The target was an MbcA/ParS/Xre antitoxin family protein from an unclassified Halomonas.

Target sequence: MLSSTAPITEVDEKPAAVVLGDAVASAASDLGLSQEEVKAIIGRHRTSTSRTGIAPGSKAGELSLLLVRTHRALGSIVGWDVELMRHWIDTPNTGLGGDRPRHLLRAVEGMTRVVHYLEDTQARP

Starting minibinder: MSKKEELKRLYLEAMKIFDDFFEEILKYLGPSGRKAVEKIFQAKKQAMWNMYIQLLKEIRREE

Backbone model:
Amino acid sequence: MLSSTAPITEVDEKPAAVVLGDAVASAASDLGLSQEEVKAIIGRHRTSTSRTGIAPGSKAGELSLLLVRTHRALGSIVGWDVELMRHWIDTPNTGLGGDRPRHLLRAVEGMTRVVHYLEDTQARP
Amino acid sequence: MSKKEELKRLYLEAMKIFDDFFEEILKYLGPSGRKAVEKIFQAKKQAMWNMYIQLLKEIRREE
């Protein structure tokens, strides 16, 4: 009990960069984003993000965190149903100016709008 | 089939029927009319999604 005073030390001691890379890969898979779309979002081509990771403090890391936040907020809303996640990503949304969320994810400002929209929805009772 | 899965199927089916209806209506309209009706249809689709999500929240609250 007392030995657990280190809040970030766990059984799984993967580096933070590898954890973020794994989270991005999972988010991309669930959201139905192609490898080309992921490359457009975080700026890395085909290199395995799960194996080498993504440094959280880097530009790619900041963009990756926005994508991971998108995935978690949407997942919470739809009960982690992948079909509904992909449906939402592809459906023009009047609260986002009539664009498909998939298209907005290609730029940091668009990603930020999507994240805030979803987190606002998630917060409502 | 669970209650949540049944509702998901009904929602997706309703959205497809609504899309099919929208496509048929567009055949009767010129460019300006298509634009006006498209806005109405997008608003209705958004309302259907919002209602469906609210239903899911209510079901989760009762669990």

Every structure and every effect on binding described here was predicted by computer rather than measured.

Trial 1 made the changes L12K+R60I in the binder and was predicted to be damaging. On the binder's first helix, L12 had rested against the target's E83 and H87. Lysine formed salt bridges with the target's D81 and E83 but left H87. On the second helix, isoleucine lost the hydrogen bond from R60 to the target backbone at I77. The binder also shifted, and its K8 lost a salt bridge, so the new charge pairs apparently did not repay the disruption.

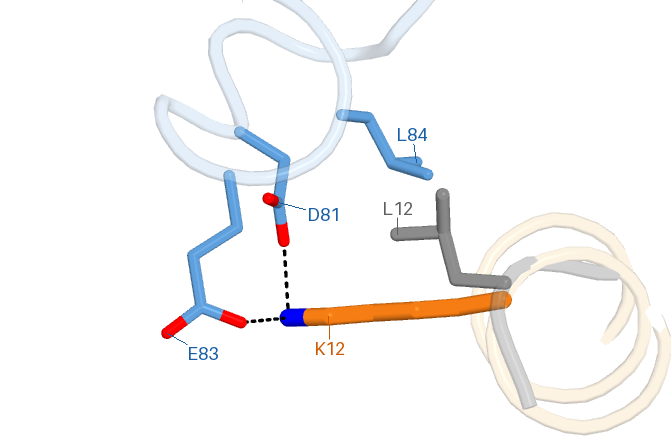
L12K beside target D81, E83 and L84, with the old binder laid onto the new pose, the old side chain gray, the new one orange and target residues blue. The close-ups each come from a single predicted structure, whose polar contacts are dashed; some don't hold up in repeat predictions, and the text doesn't count them.

Trial 2, Q46N+K57Y, was also predicted to be damaging. Asparagine kept the second helix's hydrogen bond to the target's T94 backbone and added contacts along the P92 to T94 loop. Tyrosine, however, gave up the bond from K57 to the target's R124 backbone and found no steady partner. That loss may have outweighed the gains.

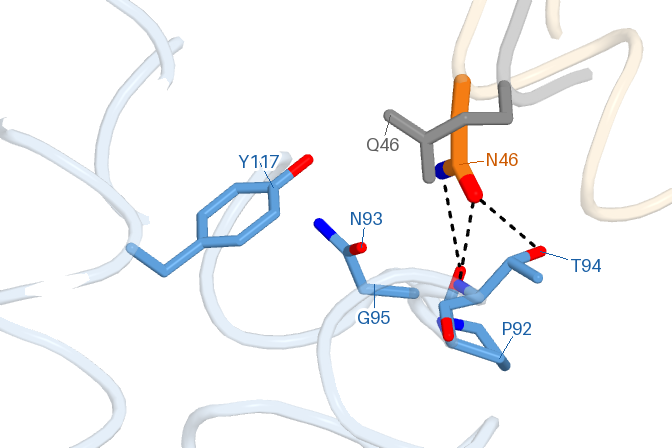
Q46N beside target P92, N93 and T94.

Trial 3 tried Q46T+K57R, which was predicted to be tolerated, with no clear gain or loss. Threonine hydrogen-bonded to both the backbone and side chain of the target's T94, while arginine reached the target backbone at T121 as well as R124. The extra bonds brought no evident benefit, and the starting design remained the incumbent.

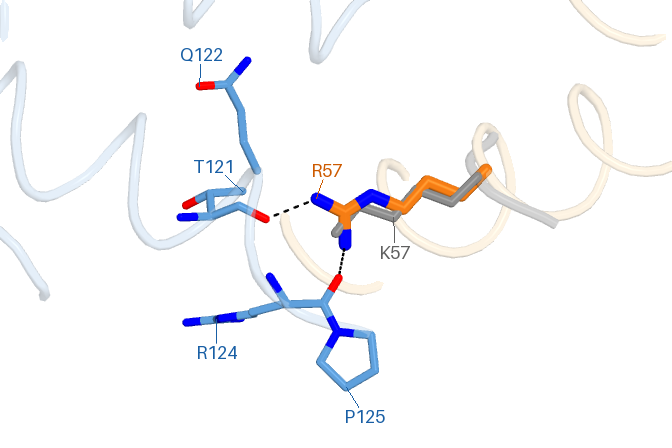
K57R near target T121, Q122, R124 and P125.

In trial 4, the single change L12F was predicted to be advantageous. Phenylalanine kept leucine's contacts with the target's E83 and H87 and added L84, which the binder's W49 now touched too. The larger ring probably covered the nonpolar surface of this target helix more fully. This design became the incumbent.

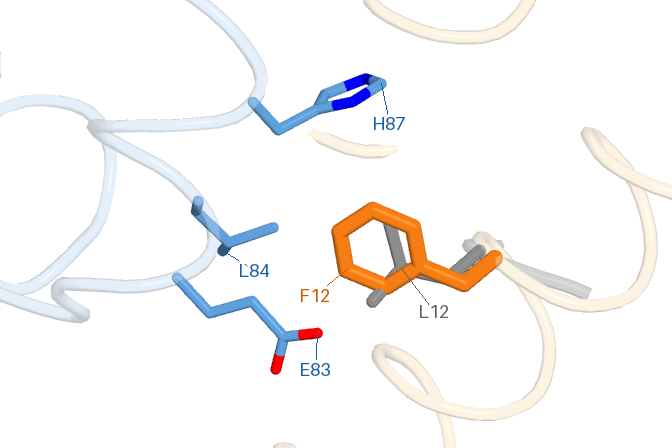
L12F beside target E83, L84 and H87.

Trial 5 added Q46T+Y52F, a pair predicted to be advantageous. Threonine again gained a hydrogen bond to the side chain of the target's T94, and the binder's K57 gained one to the target's T121 backbone. Position 52 still lay against the target's L84, a greasy neighbor that may suit a ring without a hydroxyl. Neither change was tested alone, so the credit could not be divided. Both were carried forward.

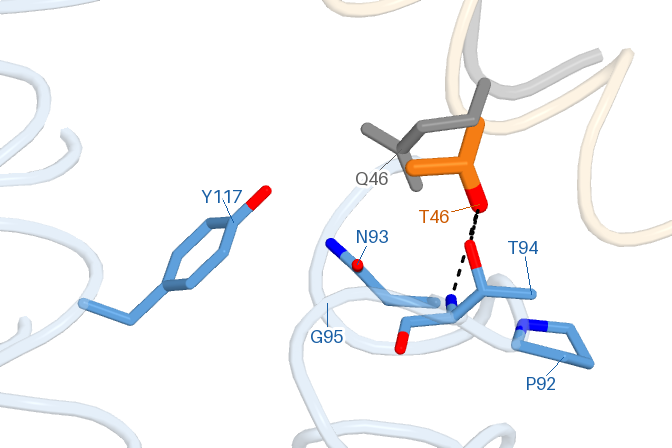
Q46T near the target's P92 to G95 loop and Y117.

Q42R+R60Y, in trial 6, was predicted to be damaging. Arginine at 42 kept glutamine's contact with the target's P92 and added a hydrogen bond to its G98 backbone. Tyrosine at 60 lost the bond to the target's I77 and only grazed G79. As in trial 1, removing R60 was a plausible cost, since arginine is well suited to donating hydrogen bonds to backbone carbonyls at the end of a helix.

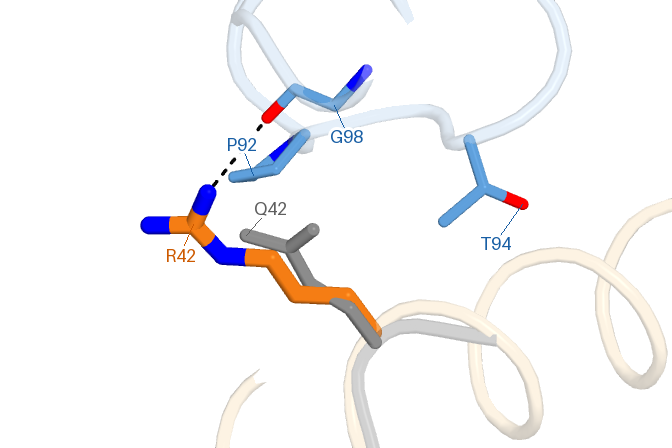
Q42R near target P92, T94 and G98.

Trial 7 made one change, E62Q, and it was predicted to be tolerated. Neither side chain made lasting contact with the target from this spot at the end of the second helix, which probably explains why removing the charge mattered little. The incumbent stayed.

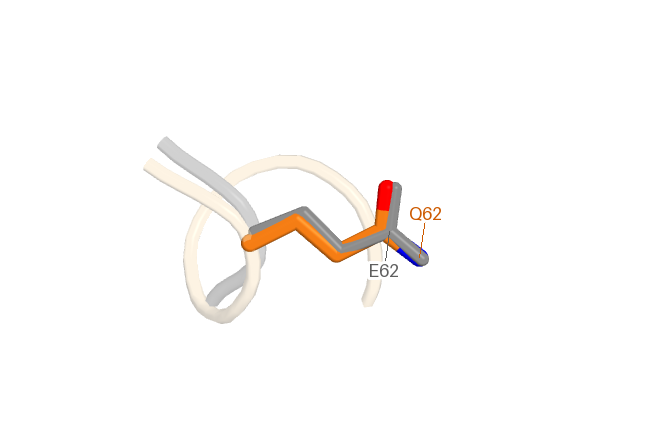
E62Q, with no target residue close enough to draw.

In trial 8, N50L+L56W was predicted to be damaging. Position 50 only brushed the target's Y117 before and after. L56 had scarcely reached the target's I77, whereas tryptophan pressed against its V78 and L84 and hydrogen-bonded to the V78 backbone. The binder's K8 lost its packing against the target's E83, but the contacts were mostly gains and did not readily explain the result.

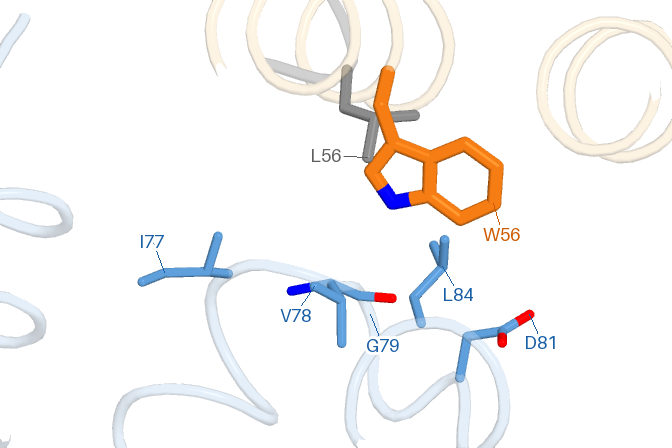
L56W near target I77, V78 and L84.

Trial 9, E5Q+Y11E, was predicted to be severely damaging. E5 had sat near the like charge of the target's D81, and Y11 had both touched and hydrogen-bonded to its H87. The variant could not be placed reliably on the target, so there were no new contacts to read. Trading an aromatic ring for a negative charge, on a helix facing acidic target residues, seemed the likelier culprit.

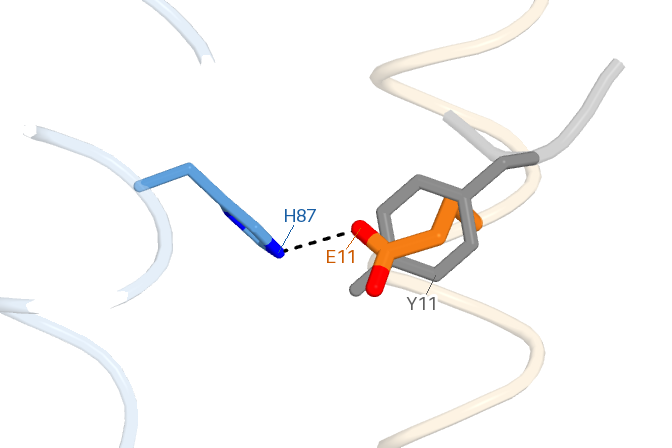
Y11E beside target H87.

Trial 10 paired Y11D+R60T and was likewise predicted to be highly damaging. No dependable complex emerged. The changes removed both the ring that met the target's H87 and the arginine that held its I77 backbone, plausibly loosening both binder helices at once.

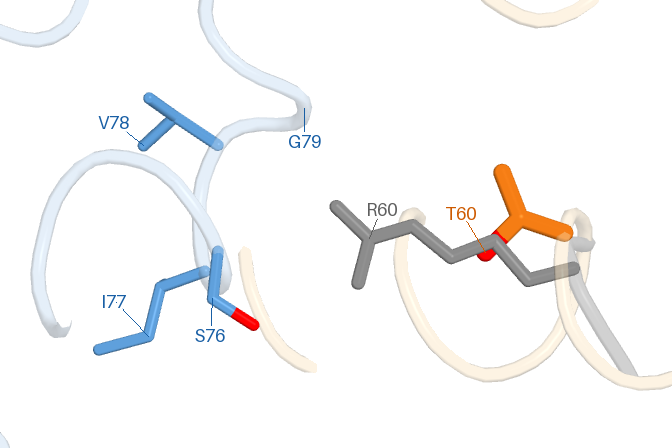
R60T near target S76 to G79, with the variant laid onto the earlier design's pose.

Trial 11 paired Y11F+Q42I and was predicted to be advantageous. Without its hydroxyl, the ring at 11 exchanged the target's H87 for L84, while H87 gained packing from the binder's M15 and a hydrogen bond from its W49. Isoleucine at 42 extended glutamine's contact with the target's P92 to include N93. Better nonpolar packing at either site could account for the gain, and the tyrosine's hydrogen bond was evidently dispensable here. Both changes joined the incumbent.

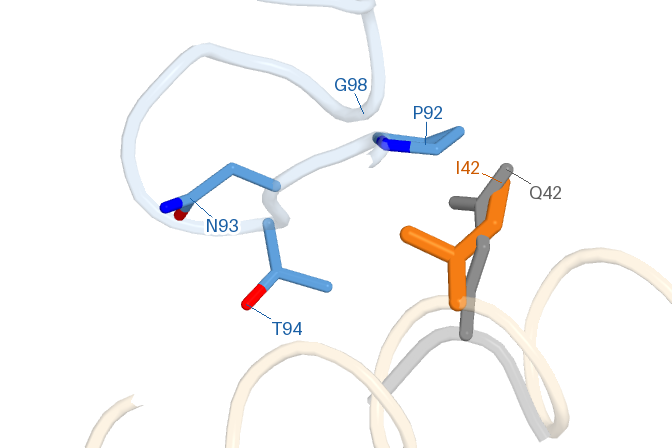
Q42I near target P92, N93, T94 and G98.

In trial 12, K45E+T46S was predicted to be damaging. K45 had leaned on the target's T91, which glutamate hardly reached. Serine kept the hydrogen bond to the target's T94 backbone, but the binder's I42 lost contact with the target's N93. Looser packing along this loop may have been the cost, despite a new hydrogen bond from the binder's N50 to the target's Y117.

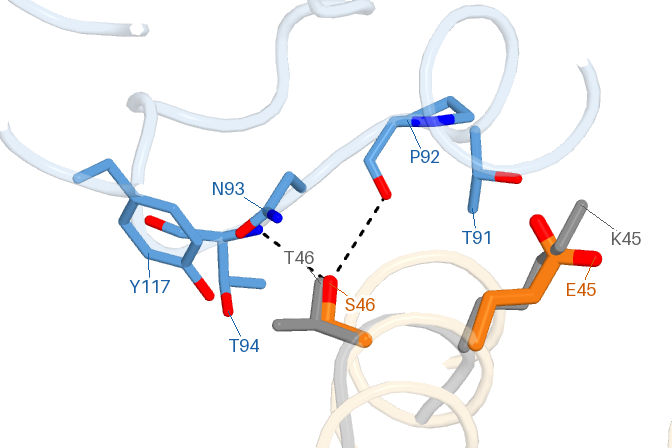
K45E+T46S beside target T91 to T94 and Y117.

K8Y+I42E, in trial 13, was predicted to be strongly damaging. K8 had formed salt bridges with the target's D81 and E83 while lying against L84, and I42 had covered the target's P92 and N93. The variant's placement was too uncertain to interpret, but tyrosine cannot supply lysine's charge, and glutamate is presumably a poor partner for a proline ring.

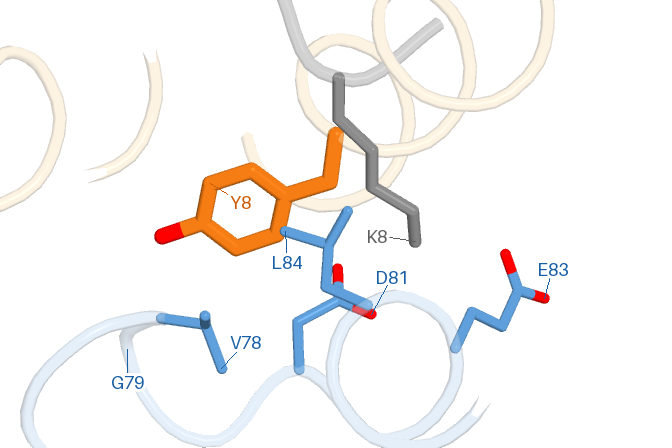
K8Y near target D81, E83 and L84.

Trial 14 introduced F12H+I53D, which was predicted to be severely damaging. F12 had spanned the target's E83, L84 and H87, and I53 had nestled against its I77 and T121. No trustworthy bound arrangement was found. Both changes put polar groups at packing positions, and burying aspartate's charge would probably be especially costly.

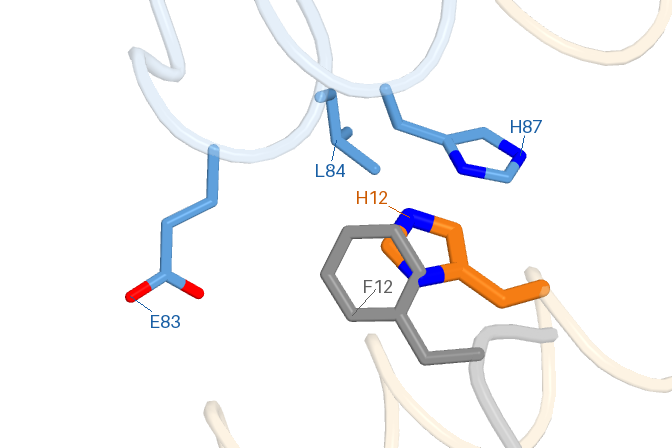
F12H beside target E83, L84 and H87.

In trial 15, F12K+T46W was predicted to be highly damaging. Lysine at 12 left the target's H87 and paired with its D81, while the binder's K8 lost both salt bridges, suggesting that the two lysines competed for one acidic patch. Tryptophan made new hydrogen bonds to the target's N93 and Y117 but lost threonine's bond to the T94 backbone.

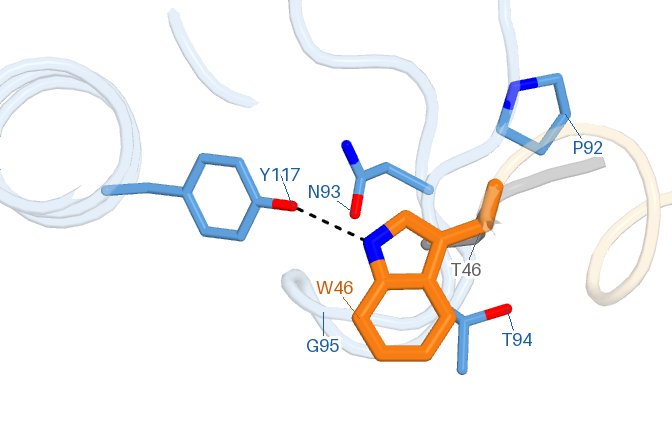
T46W near target N93, T94, G95 and Y117.

Trial 16, K8E+T46K, was predicted to be strongly damaging as well, and left no reliable model of the complex. Reversing the charge at 8 would be expected to turn attraction to the target's D81 and E83 into repulsion. A long lysine may also have fitted poorly where threonine had bonded to the target's T94.

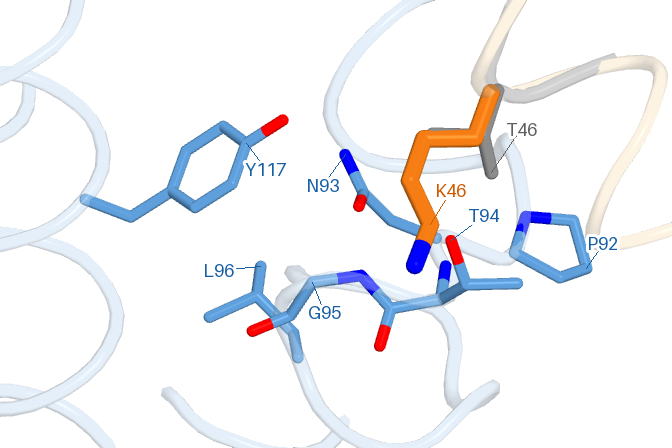
T46K near target P92 to L96 and Y117, with the variant laid onto the earlier design's pose.

Trial 17 made the changes N50Y+R61I and was predicted to be severely damaging. Tyrosine turned a glancing contact with the target's Y117 into a hydrogen bond. Isoleucine, though, lost both the packing and the backbone hydrogen bond that R61 had made with P125, at the end of the target chain. That suggested R61 was an important anchor, although a cost from the bulky tyrosine could not be excluded.

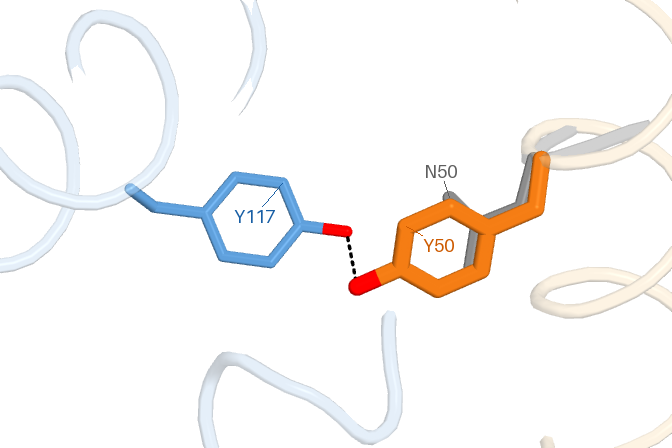
N50Y beside target Y117.

The best design overall came from trial 11. It carried Y11F+L12F+Q42I+Q46T+Y52F and was predicted to be far better than the start, with a confidently modelled interface.

Final design: MSKKEELKRLFFEAMKIFDDFFEEILKYLGPSGRKAVEKIFIAKKTAMWNMFIQLLKEIRREE

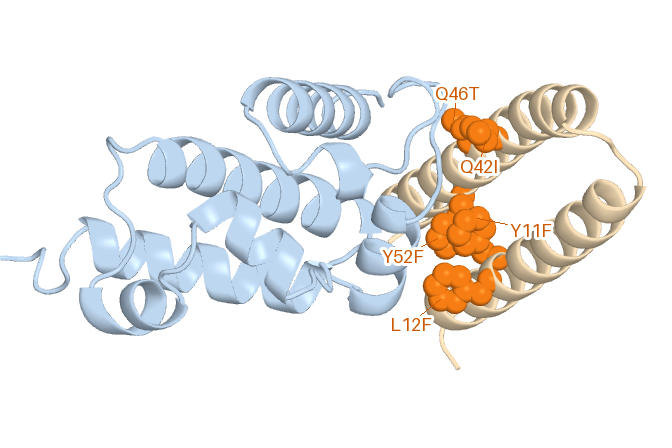
The final complex, with the target pale blue, the binder pale orange and the side chains that differ from the start as orange spheres.

For this target, the predictions favored a nonpolar, largely aromatic center. The binder's F11, F12, M15, W49 and F52 covered the target's L84 and H87, with W49 also reaching its V78, W88 and T91, and I53 meeting its I77 and T121. Only phenylalanine at 12 was shown to help on its own. Beside the target's T91 to T94 loop, the favored binder combination was a hydrophobic isoleucine at 42, lysine at 45 and a small hydrogen-bonding threonine at 46.

Around that center, the predictions favored long, positive side chains on the binder: K8 for the target's D81 and E83, R60 for its backbone at S76 and I77, and K57 and R61 for the backbone near its C terminus. They disfavored designs that removed these anchors, put lysine or histidine at binder position 12, or put acids at 8, 11, 42, 45 or 53, though each of those warnings came from paired changes. Bulky additions at 46, 50 or 56 also appeared only in designs that fared worse, even when they made new hydrogen bonds.